# What a RelE/ParE-family toxin asks of a small helical binder

The target is a bacterial type II toxin-antitoxin system toxin of the RelE/ParE family, and the binder is a 94-residue helical miniprotein.

Target sequence: MVAELIIAPEAQQDVDEAYYWYENRRLGLGEEFLGCVDACIQAICRMPELHSKVHEEYRRALVRRFPYAIFYEYTGGKVTVYCIFHASRDPKKWRNRLV

Starting binder sequence: SKEEFENLSKEELVEKILELAADLDPISREFLKWKIERVSHEQAVAIVARQKEYAEANNNPNASEAEVQKAFQKFVQAVKGDGKFTWDDFKKEQ

In silico complex, binder last:
């Protein structure tokens, strides 16, 4: 288990934007999305080194049911989540977030 | 493989993707249908083939996380193609 979980403000904004979009499409779908994201984050915290590094120190975990990826770093007992992006999003919009 | 799907029509490829993506949320299934209807037949075949591979890896208890991640990345790349008809484009039409 990790000692600390940090959600970067930009990652929280990613989640909020997606939540309201889904909720506006179908009542309750945003809550399902949040549940799947939360489950993915909890799994990261239980086994933060399970996912191999994909670029420098960044690791990628897959959100089940909703095709989102969570990008995070694990150092010093701390998980920091930087981005939560839809997998089919324009890659120019996420690439600079991890630099 | 792609050979399995190369002779299917766009309509048949839509039917196949909806079957293979049954575990995805309903909006993602609509997005994949919308995408297949708009891209080339070659790209549509690739999307369906990679979705099948990803679904098989994701449901295989013996598959490593690395294998699942690789299959997912191939699927994402097939959906991305030349970068047209993105998730952002789909959302604007909704």
């Amino acid at each position: 288990m990790v000692a600390e979980l940090i959600i970067a403000p930009e990652a929280q904004q990613d989640v909020d934007e997606a939540y309201y979009w889904y909720e506006n499409r179908r009542l309750g779908l945003g809550e399902e999305f949040l549940g799947c994201v939360d489950a993915c984050i909890q799994a990261i915290c239980r086994m933060p080194e399970l996912h191999s590094k994909v670029h420098e120190e960044y690791r990628r975990a897959l959100v089940r049911r909703f095709p989102y990826a969570i990008f995070y770093e694990y150092t010093g007992g701390k998980v920091t989540v930087y981005c939560i992006f839809h997998a089919s999003r324009d890659p120019k919009k996420w690439r600079n977030r991890l630099v | 493989s792609k050979e399995e799907f190369e002779n299917l029509s766009k309509e048949e490829l839509v039917e196949k993707i909806l079957e293979l993506a049954a575990d995805l949320d309903p909006i993602s299934r609509e997005f994949l249908k919308w995408k297949i209807e708009r891209v080339s037949h070659e790209q549509a075949v690739a999307i369906v083939a990679r979705q099948k591979e990803y679904a098989e890896a994701n449901n295989n208890p013996n598959a490593s996380e690395a294998e699942v991640q690789k299959a997912f990345q191939k699927f994402v790349q097939a959906v991305k193609g030349d970068g047209k008809f993105t998730w952002d484009d789909f959302k604007k039409e909704q």

Every structure and every binding outcome below was computed from predicted interfaces; none has been measured in the laboratory.

## From the first loop to the last helix

Trial 1 combined D25W + E65D + V76I + K91R. In the starting design, the backbone of D25, in a binder loop, hydrogen-bonded with the backbone of target R65, while its side chain rested on target F66. On helix 5, E65 lay against H51 and V76 against A87. On helix 6, K91 sat against W21. D25W + E65D + V76I + K91R — predicted call: far worse. The modelled complex no longer settled into a reliable arrangement, so there are no new contacts to interpret. Tryptophan is much bulkier than aspartate and carries no charge, which may have disturbed the loop, but the four replacements cannot be separated. The starting design remained the parent.

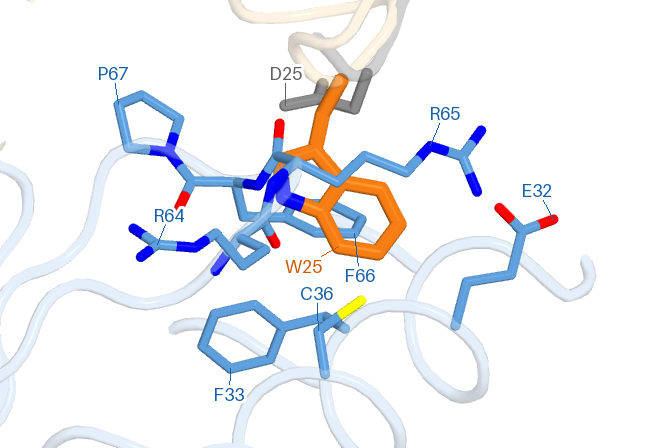
Trial 1: D25W laid onto the earlier pose, near target R65, F66 and P67, with the old side chain in gray, the new one in orange and target residues in blue. In every panel, a dashed line is a polar contact in that particular model; the text follows the consensus of the predictions, so the two can differ.

Trial 2 took the same parent and made S28W + V68I + F72K + V79S. S28, on helix 3, touched target P67. The other three positions lie on helix 5: F72 covered L62 and A87, V68 only brushed L62, and V79 only brushed S88. For this set, the model expected binding to fall, and by a large margin. Again no dependable placement emerged. F72K put a charged side chain where an aromatic ring had met nonpolar L62 and A87, a plausible contributor, though the group hides its share. The parent did not change.

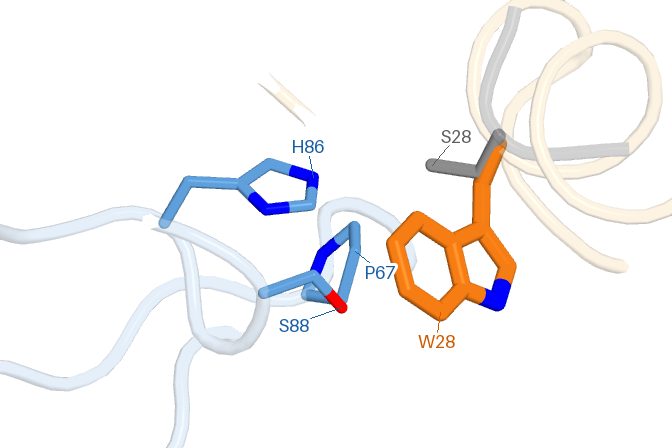
Trial 2: S28W laid onto the earlier pose, with target P67, H86 and S88.

Trial 3 tried F31V + V68H + V79I + K80E, still on the starting design. F31, on helix 3, packed against target S88. K80, near the end of helix 5, lay against P91, while V68 and V79 made only their light contacts with L62 and S88. With these four introduced, the predicted verdict for binding was impairment, plain rather than drastic. This time the model gave a clear interface. E80 formed a salt bridge with R60, H68 hydrogen-bonded to R64, and I79 packed on S88. Elsewhere, binder Q69 and Q73 gained hydrogen bonds to H51 and R60, and T86 met D90. Against that, V31 kept only a faint contact with H86 and S88, and Q94 lost R25. The smaller side chain at 31 may have cost more than the new polar contacts returned, but the set does not prove it. The starting design stayed in place.

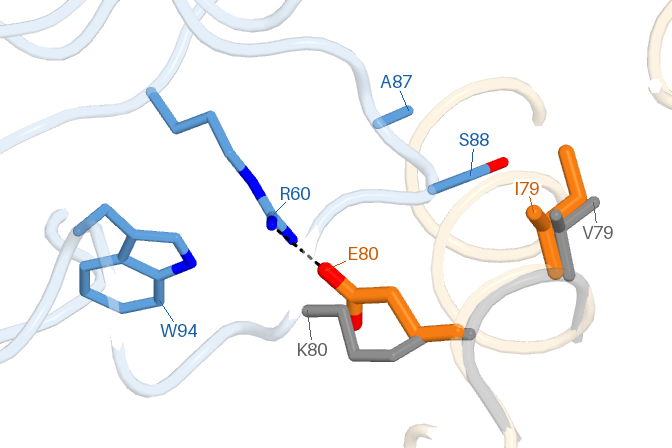
Trial 3: K80E and V79I in the new pose, with the old binder overlaid and target R60, A87 and S88 shown.

## The R65 loop and the face of helix 5

Trial 4 was a single replacement, D25E, at the loop residue whose backbone paired with R65 and whose side chain touched F66. Aspartate and glutamate share a negative charge; glutamate is longer. D25E left the design a much weaker binder, by prediction. The model found no trustworthy pose. Since the charge was kept, the extra length is the likelier problem, which suggests a tight fit at this position. The parent was retained.

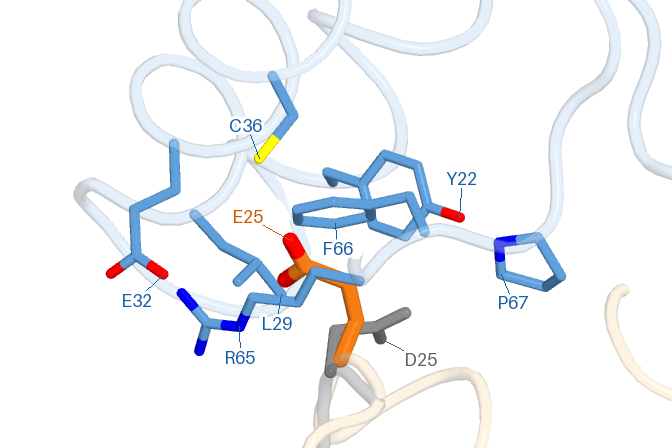
Trial 4: D25E laid onto the earlier pose, beside target R65, F66 and P67.

Trial 5 replaced E65 alone, with E65N. In the parent, this helix 5 glutamate lay against target H51. E65N — predicted call: worse. Yet N65 hydrogen-bonded to H51, and binder Q73 gained a hydrogen bond to R60. The contacts therefore do not explain the decline. One possibility is the loss of a negative charge close to the target's basic residues, R64 among them. The starting design went forward again.

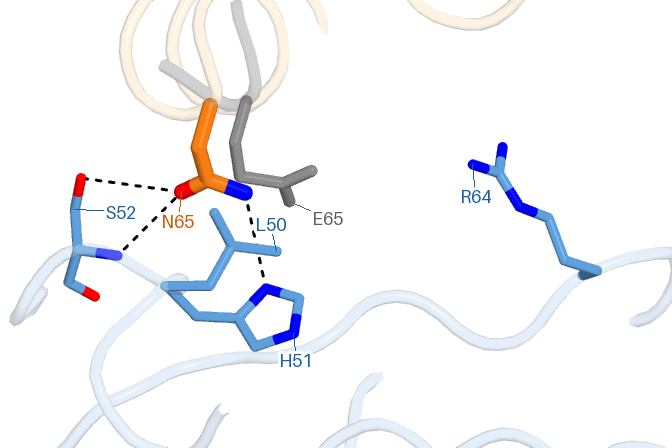
Trial 5: E65N beside target L50, H51 and R64.

Trial 6 was L24A. L24 sits in the loop just before D25, and its side chain packed against target R65. For L24A, the model expected binding to fall, by a plain margin. A24 barely reached R65. Alanine is much smaller than leucine, so the likely cost was lost coverage of the arginine's side chain. The parent was unchanged.

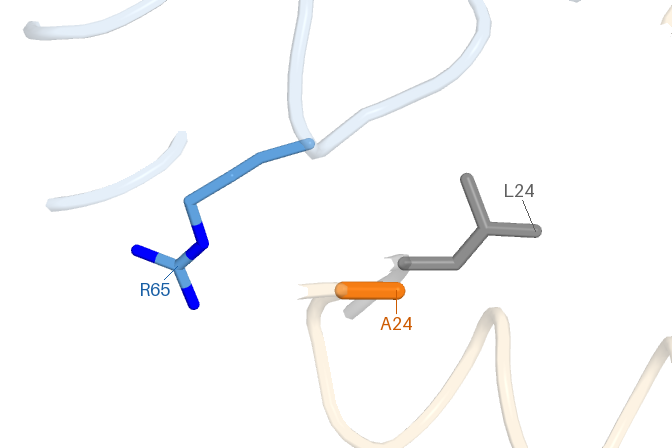
Trial 6: L24A next to target R65.

Trial 7 made V76L. On helix 5, V76 packed on target A87. With V76L introduced, the predicted verdict for binding was improvement. L76 touched L62 as well as A87, and on helix 6 the side chain of D88 gained a hydrogen bond to the backbone of D90. Leucine is larger than valine and just as nonpolar, so wider hydrophobic coverage is a reasonable explanation. V76L was carried into the next parent.

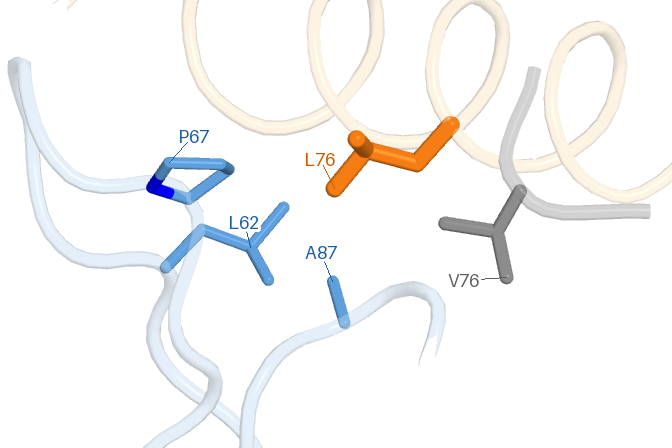
Trial 7: V76L facing target L62, P67 and A87.

## The loop before helix 6, and helix 5 again

Trial 8 added F85G to the V76L design. F85 lies in the loop leading into helix 6 and had no lasting contact with the target. F85G left the design a stronger binder, according to the prediction. G85 made no target contact either. Elsewhere, V68 now packed on R64, while S28 lost its contact with P67. These small shifts do not clearly explain the gain; removing a large nonpolar side chain that the target never covered may have helped the binder itself. F85G joined V76L in the parent.

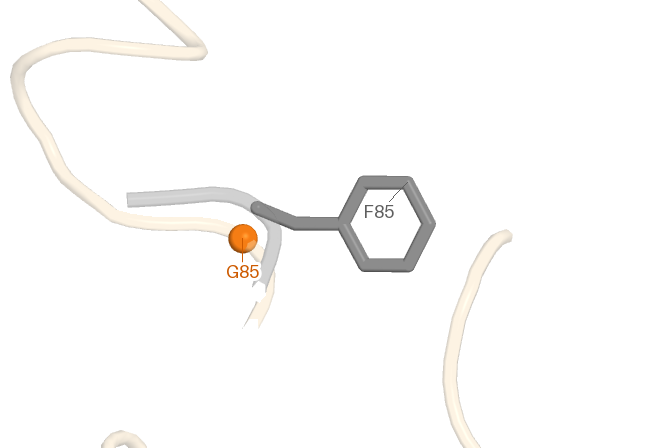
Trial 8: F85G in its loop, with no target residue close enough to be drawn.

Trial 9 combined L24G + E65D + F72N + Q73R. In the new parent, L24 still covered R65. E65 now packed on L50 and formed a salt bridge with R64, F72 lay on L62 and P67, and Q73 lightly touched R60 and L62. L24G + E65D + F72N + Q73R — predicted call: far worse. No reliable complex formed. F72N exchanged an aromatic side chain for a polar one beside L62, and Q73R brought a positive charge towards R60; either could have hurt, and the trial cannot apportion the damage. The design with V76L and F85G remained the parent.

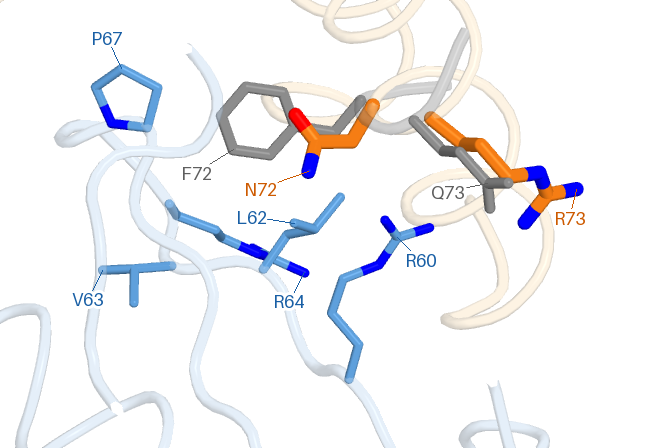
Trial 9: F72N and Q73R laid onto the earlier pose, near target R60, L62, R64 and P67.

## Helix 6 and its neighbours

Trial 10 was D88Y. D88, on helix 6, used its side chain to hydrogen-bond to the backbone of target D90. For D88Y, the model expected binding to fall sharply. The binder appeared in a different pose, with Y88 packing on E31 and hydrogen-bonding to that residue's backbone. The new tyrosine had contacts, but not at the original site. Its greater bulk and lack of negative charge probably suited the D90 region poorly. The parent was kept.

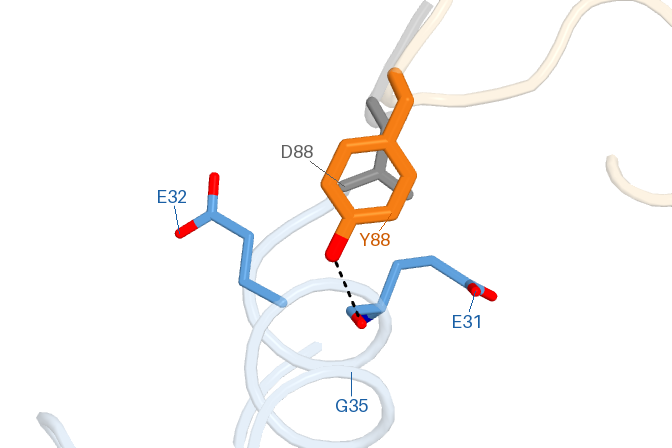
Trial 10: D88Y in the new pose, with the old binder overlaid and target E31, E32 and G35 shown.

Trial 11 put together D25E + N58T + Q69L + D88E. D25 and D88 held their contacts with R65, F66 and D90. N58, on helix 4, lightly touched R64. Q69, on helix 5, packed on H51 and L62, and its side chain hydrogen-bonded to the backbone of L62. With all four introduced, the predicted verdict for binding was severe impairment. The model could not place the binder reliably. D25E had given the same kind of result alone, so it may account for much of this one, while the other three remain unresolved. The parent stood.

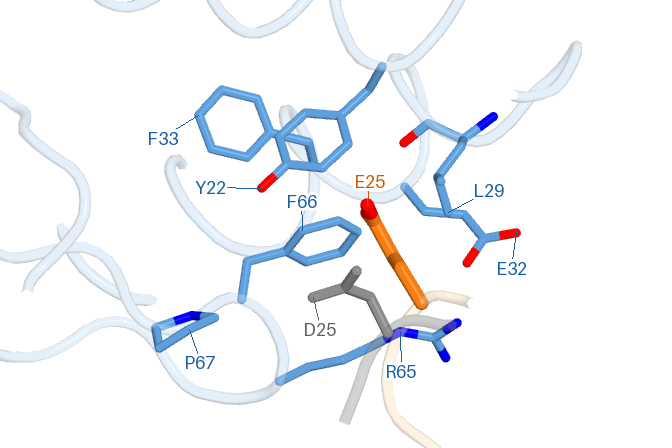
Trial 11: D25E laid onto the earlier pose, with target L29, R65, F66 and P67.

Trial 12 made I27T + F72L + F90W + K91L. I27, on helix 3, packed on target W21, Y22 and L29. F72 covered L62 and P67, and K91 lay against W21. F90, also on helix 6, had no steady target contact. This set left the design a stronger binder, by prediction. T27 kept W21 and Y22 but gave up L29, and L72 kept L62 but gave up P67. W90 gained contact with W21, which L91 also touched. Elsewhere, E65 reached M47 and W87 reached R89. Added aromatic and nonpolar surface around W21 may have outweighed the losses, but no single replacement can claim the gain. All four entered the parent.

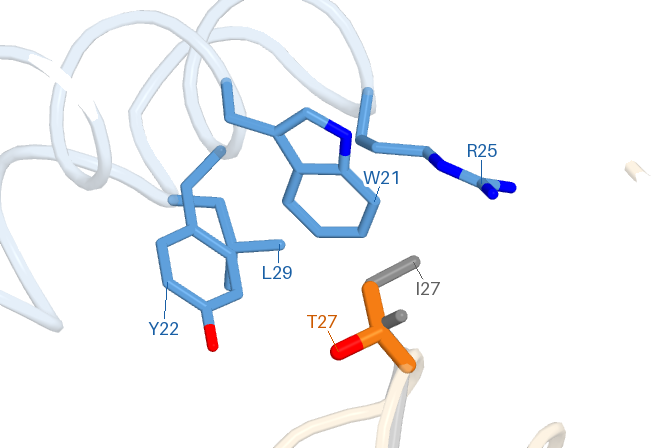
Trial 12: I27T near target W21, Y22 and L29.

## Helix 3 and the loop before it

Trial 13 tested F31A alone. F31 still packed on target S88. F31A — predicted call: far worse. There was no dependable pose afterwards. Alanine removes the whole aromatic ring, and the size of the drop suggests that this bulk helps hold helix 3 in place. The parent from trial 12 was retained.

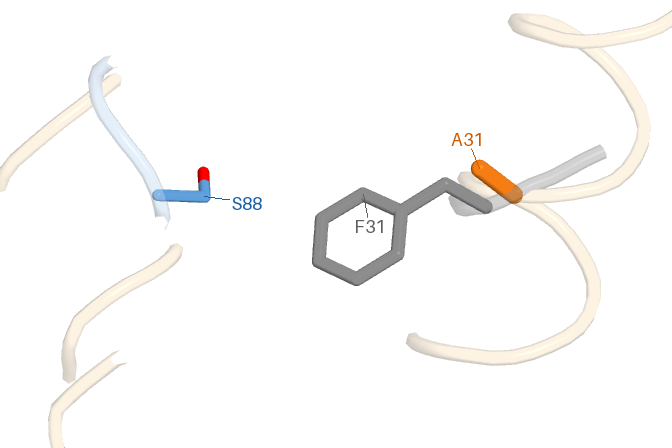
Trial 13: F31A laid onto the earlier pose, beside target S88.

Trial 14 combined L24W + P26Q + S28M + V68Q. L24 covered R65, P26 packed on L29 at the start of helix 3, S28 lightly touched R65 and P67, and V68 lay on R64. For this group, the model expected binding to fall, by a plain margin. W24 spread over R65, F66 and P67, M28 packed on P67, Q68 hydrogen-bonded to R64, and A66 gained L50. But Q26 made only faint contact with R25, R26 and L29, and three contacts disappeared elsewhere: T27 with Y22, L76 with P67, and W90 with W21. The local gains may have come at the expense of nonpolar packing across the interface. The parent did not change.

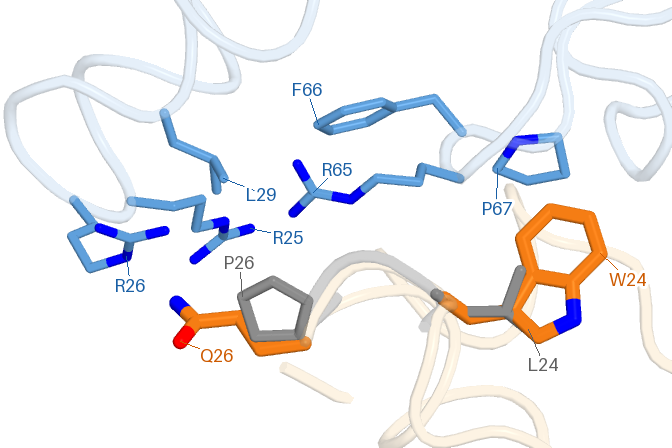
Trial 14: L24W and P26Q near target R25, L29, R65, F66 and P67.

Trial 15 was D23V. D23, in the loop before L24, only grazed target R65. With D23V introduced, the predicted verdict for binding was severe impairment. V23 had no steady target contact, and L24 lost its packing on R65. Losing a negative charge near an arginine may have weakened the loop's hold, although such a light original contact does not fully explain so large a fall. The trial 12 design remained in use.

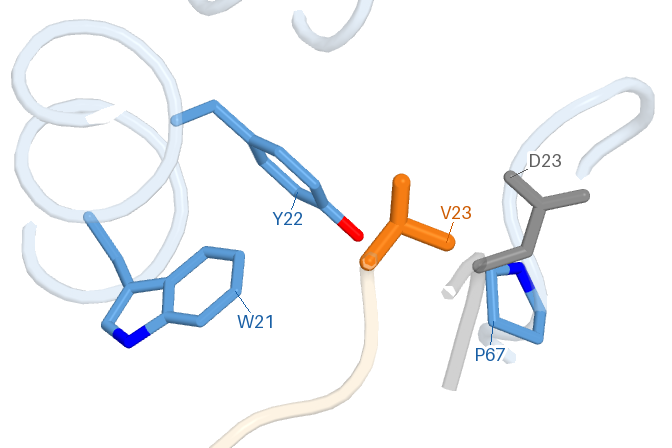
Trial 15: D23V in the new pose, with the old binder overlaid and target W21, Y22 and P67 shown.

## Helices 4, 5 and 6 among the arginines

Trial 16 introduced F31H + Y54F + Q69R + D88H. F31 packed on S88, and Y54, on helix 4, lightly touched R64 and R65. Q69 held H51 and L62, including its hydrogen bond to the L62 backbone. D88 now formed a salt bridge with R89. Together, the replacements left the design a far weaker binder, by prediction. No reliable arrangement remained. D88H removed the acid that had paired with R89, and Q69R added positive charge to an arginine-rich area, so charge mismatch is a reasonable suspect within an unresolved group. The parent was kept.

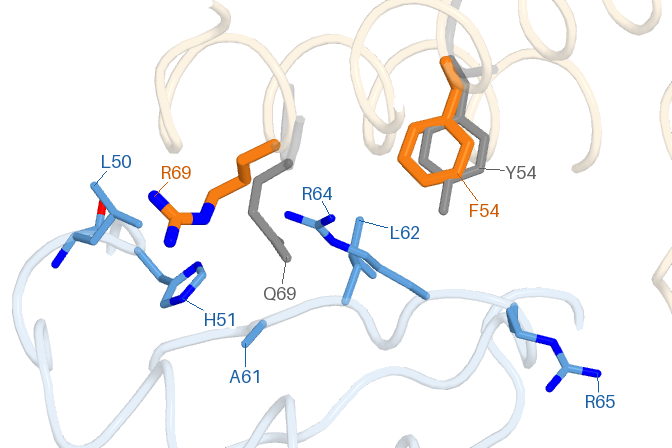
Trial 16: Q69R and Y54F laid onto the earlier pose, near target H51, L62, R64 and R65.

Trial 17 tried L24D + Y54E + V68L + L72E. L24 packed on R65, Y54 brushed R64 and R65, V68 lay on R64, and L72 packed on L62. L24D + Y54E + V68L + L72E — predicted call: far worse. The model again gave no confident placement. Acids can suit arginines, but L72E placed a charge against nonpolar L62, which may have been costly. The grouping leaves that unproven, and the parent stayed the same.

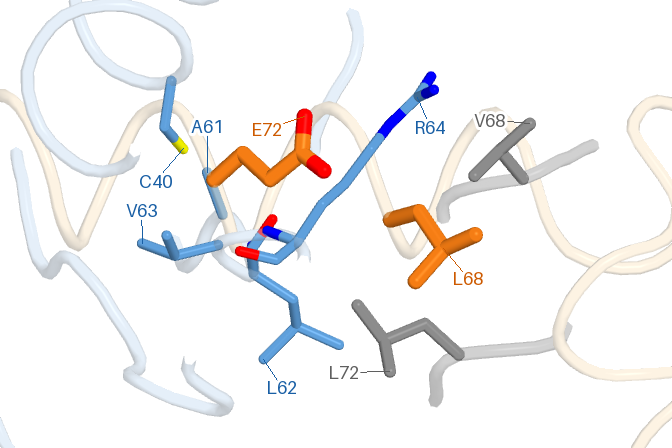
Trial 17: L72E and V68L laid onto the earlier pose, with target L62, V63 and R64.

Trial 18 combined D23E + Q69L + K80W + D88W. D23 grazed R65, Q69 held H51 and L62, K80 lightly touched P91, and D88 paired with R89. For this set, the model expected binding to fall by a large margin. No trustworthy complex was found. D88W gave up the negative charge facing R89, a likely contributor, though the other three changes prevent a firm assignment. The parent was unchanged.

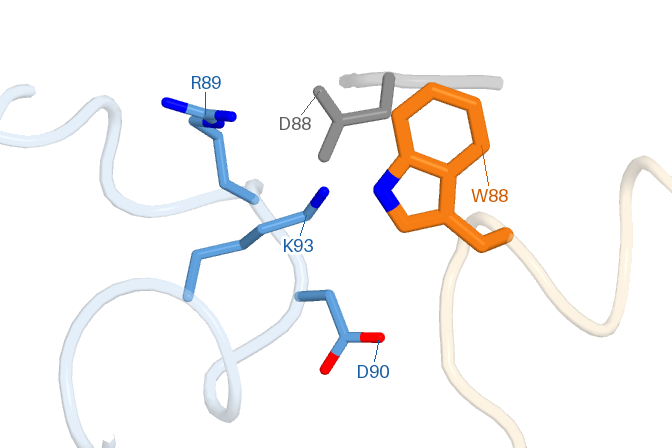
Trial 18: D88W laid onto the earlier pose, beside target R89, D90 and K93.

Trial 19 was Q73M. On helix 5, Q73 had only light contact with target R60 and L62. With Q73M introduced, the predicted verdict for binding was essentially no change. M73 packed more firmly on both residues, yet that brought no clear benefit. Methionine's nonpolar side chain appears to be tolerated here rather than needed. The parent was retained.

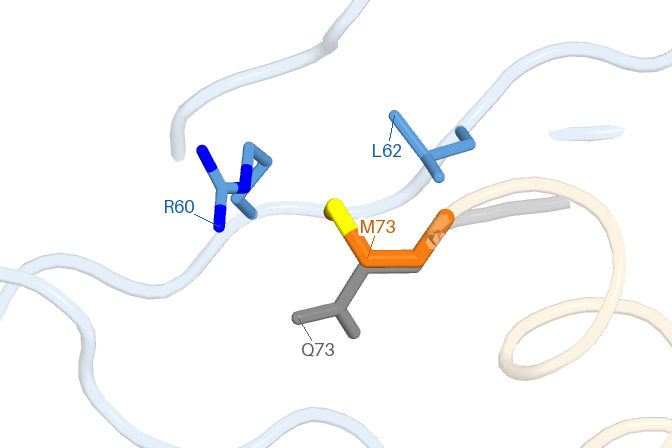
Trial 19: Q73M against target R60 and L62.

## The resulting interface

The best design overall was the one formed in trial 12, carrying V76L + F85G + I27T + F72L + F90W + K91L. Its binding was predicted to be far better than that of the starting design.

Final binder sequence: SKEEFENLSKEELVEKILELAADLDPTSREFLKWKIERVSHEQAVAIVARQKEYAEANNNPNASEAEVQKALQKFLQAVKGDGKGTWDDWLKEQ

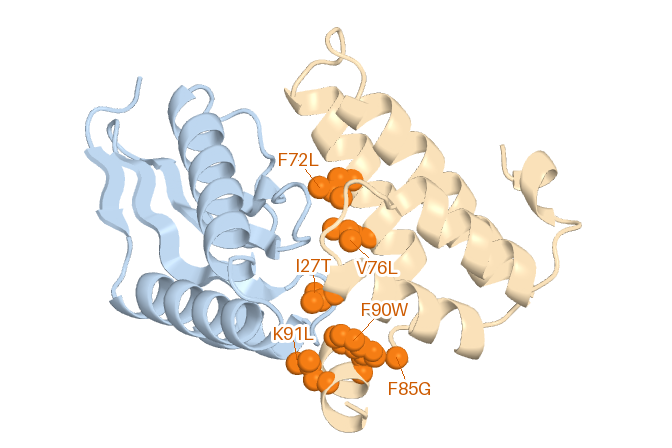
The whole final complex, with the target in pale blue, the binder in pale orange and the side chains that differ from the start as orange spheres.

## What this target wants from a binder

The predictions favor a closely fitted loop at R65 and F66. D25 is the clearest position to preserve, since even glutamate was predicted to be highly damaging. L24 should keep enough nonpolar bulk to cover R65: alanine was worse alone, while glycine, aspartate and tryptophan appeared only in losing groups. D23 also merits keeping, although its light contact does not fully explain why.

On helix 3, an aromatic side chain at 31 is favored beside S88. Alanine was far worse alone, and valine and histidine fared poorly in groups. Near W21, threonine at 27, tryptophan at 90 and leucine at 91 worked as a set, so their separate values remain unknown.

Helix 5 needs a mixed face. Leucine at 76 is well supported against L62 and its neighbours, and leucine at 72 belonged to a successful group. Charged or polar replacements at 72 appeared only in losing groups. An acid at 65 suits R64, and asparagine there was worse alone. Glutamine at 69 can pack on L62 while bonding to its backbone; its replacements were never tested alone. Position 73 looks more permissive.

On helix 6, an aspartate at 88 can pair with R89. Tyrosine was far worse alone, and the other replacements failed only in groups. W87 was never changed, but its contacts with W21, H86, S88 and R89 make it a sensible residue to keep. The main things to avoid are extra length at D25, lost bulk at 24 or 31, and lost negative charge at 65 or 88. An uncovered phenylalanine at 85 is also best avoided, though the contacts do not show why.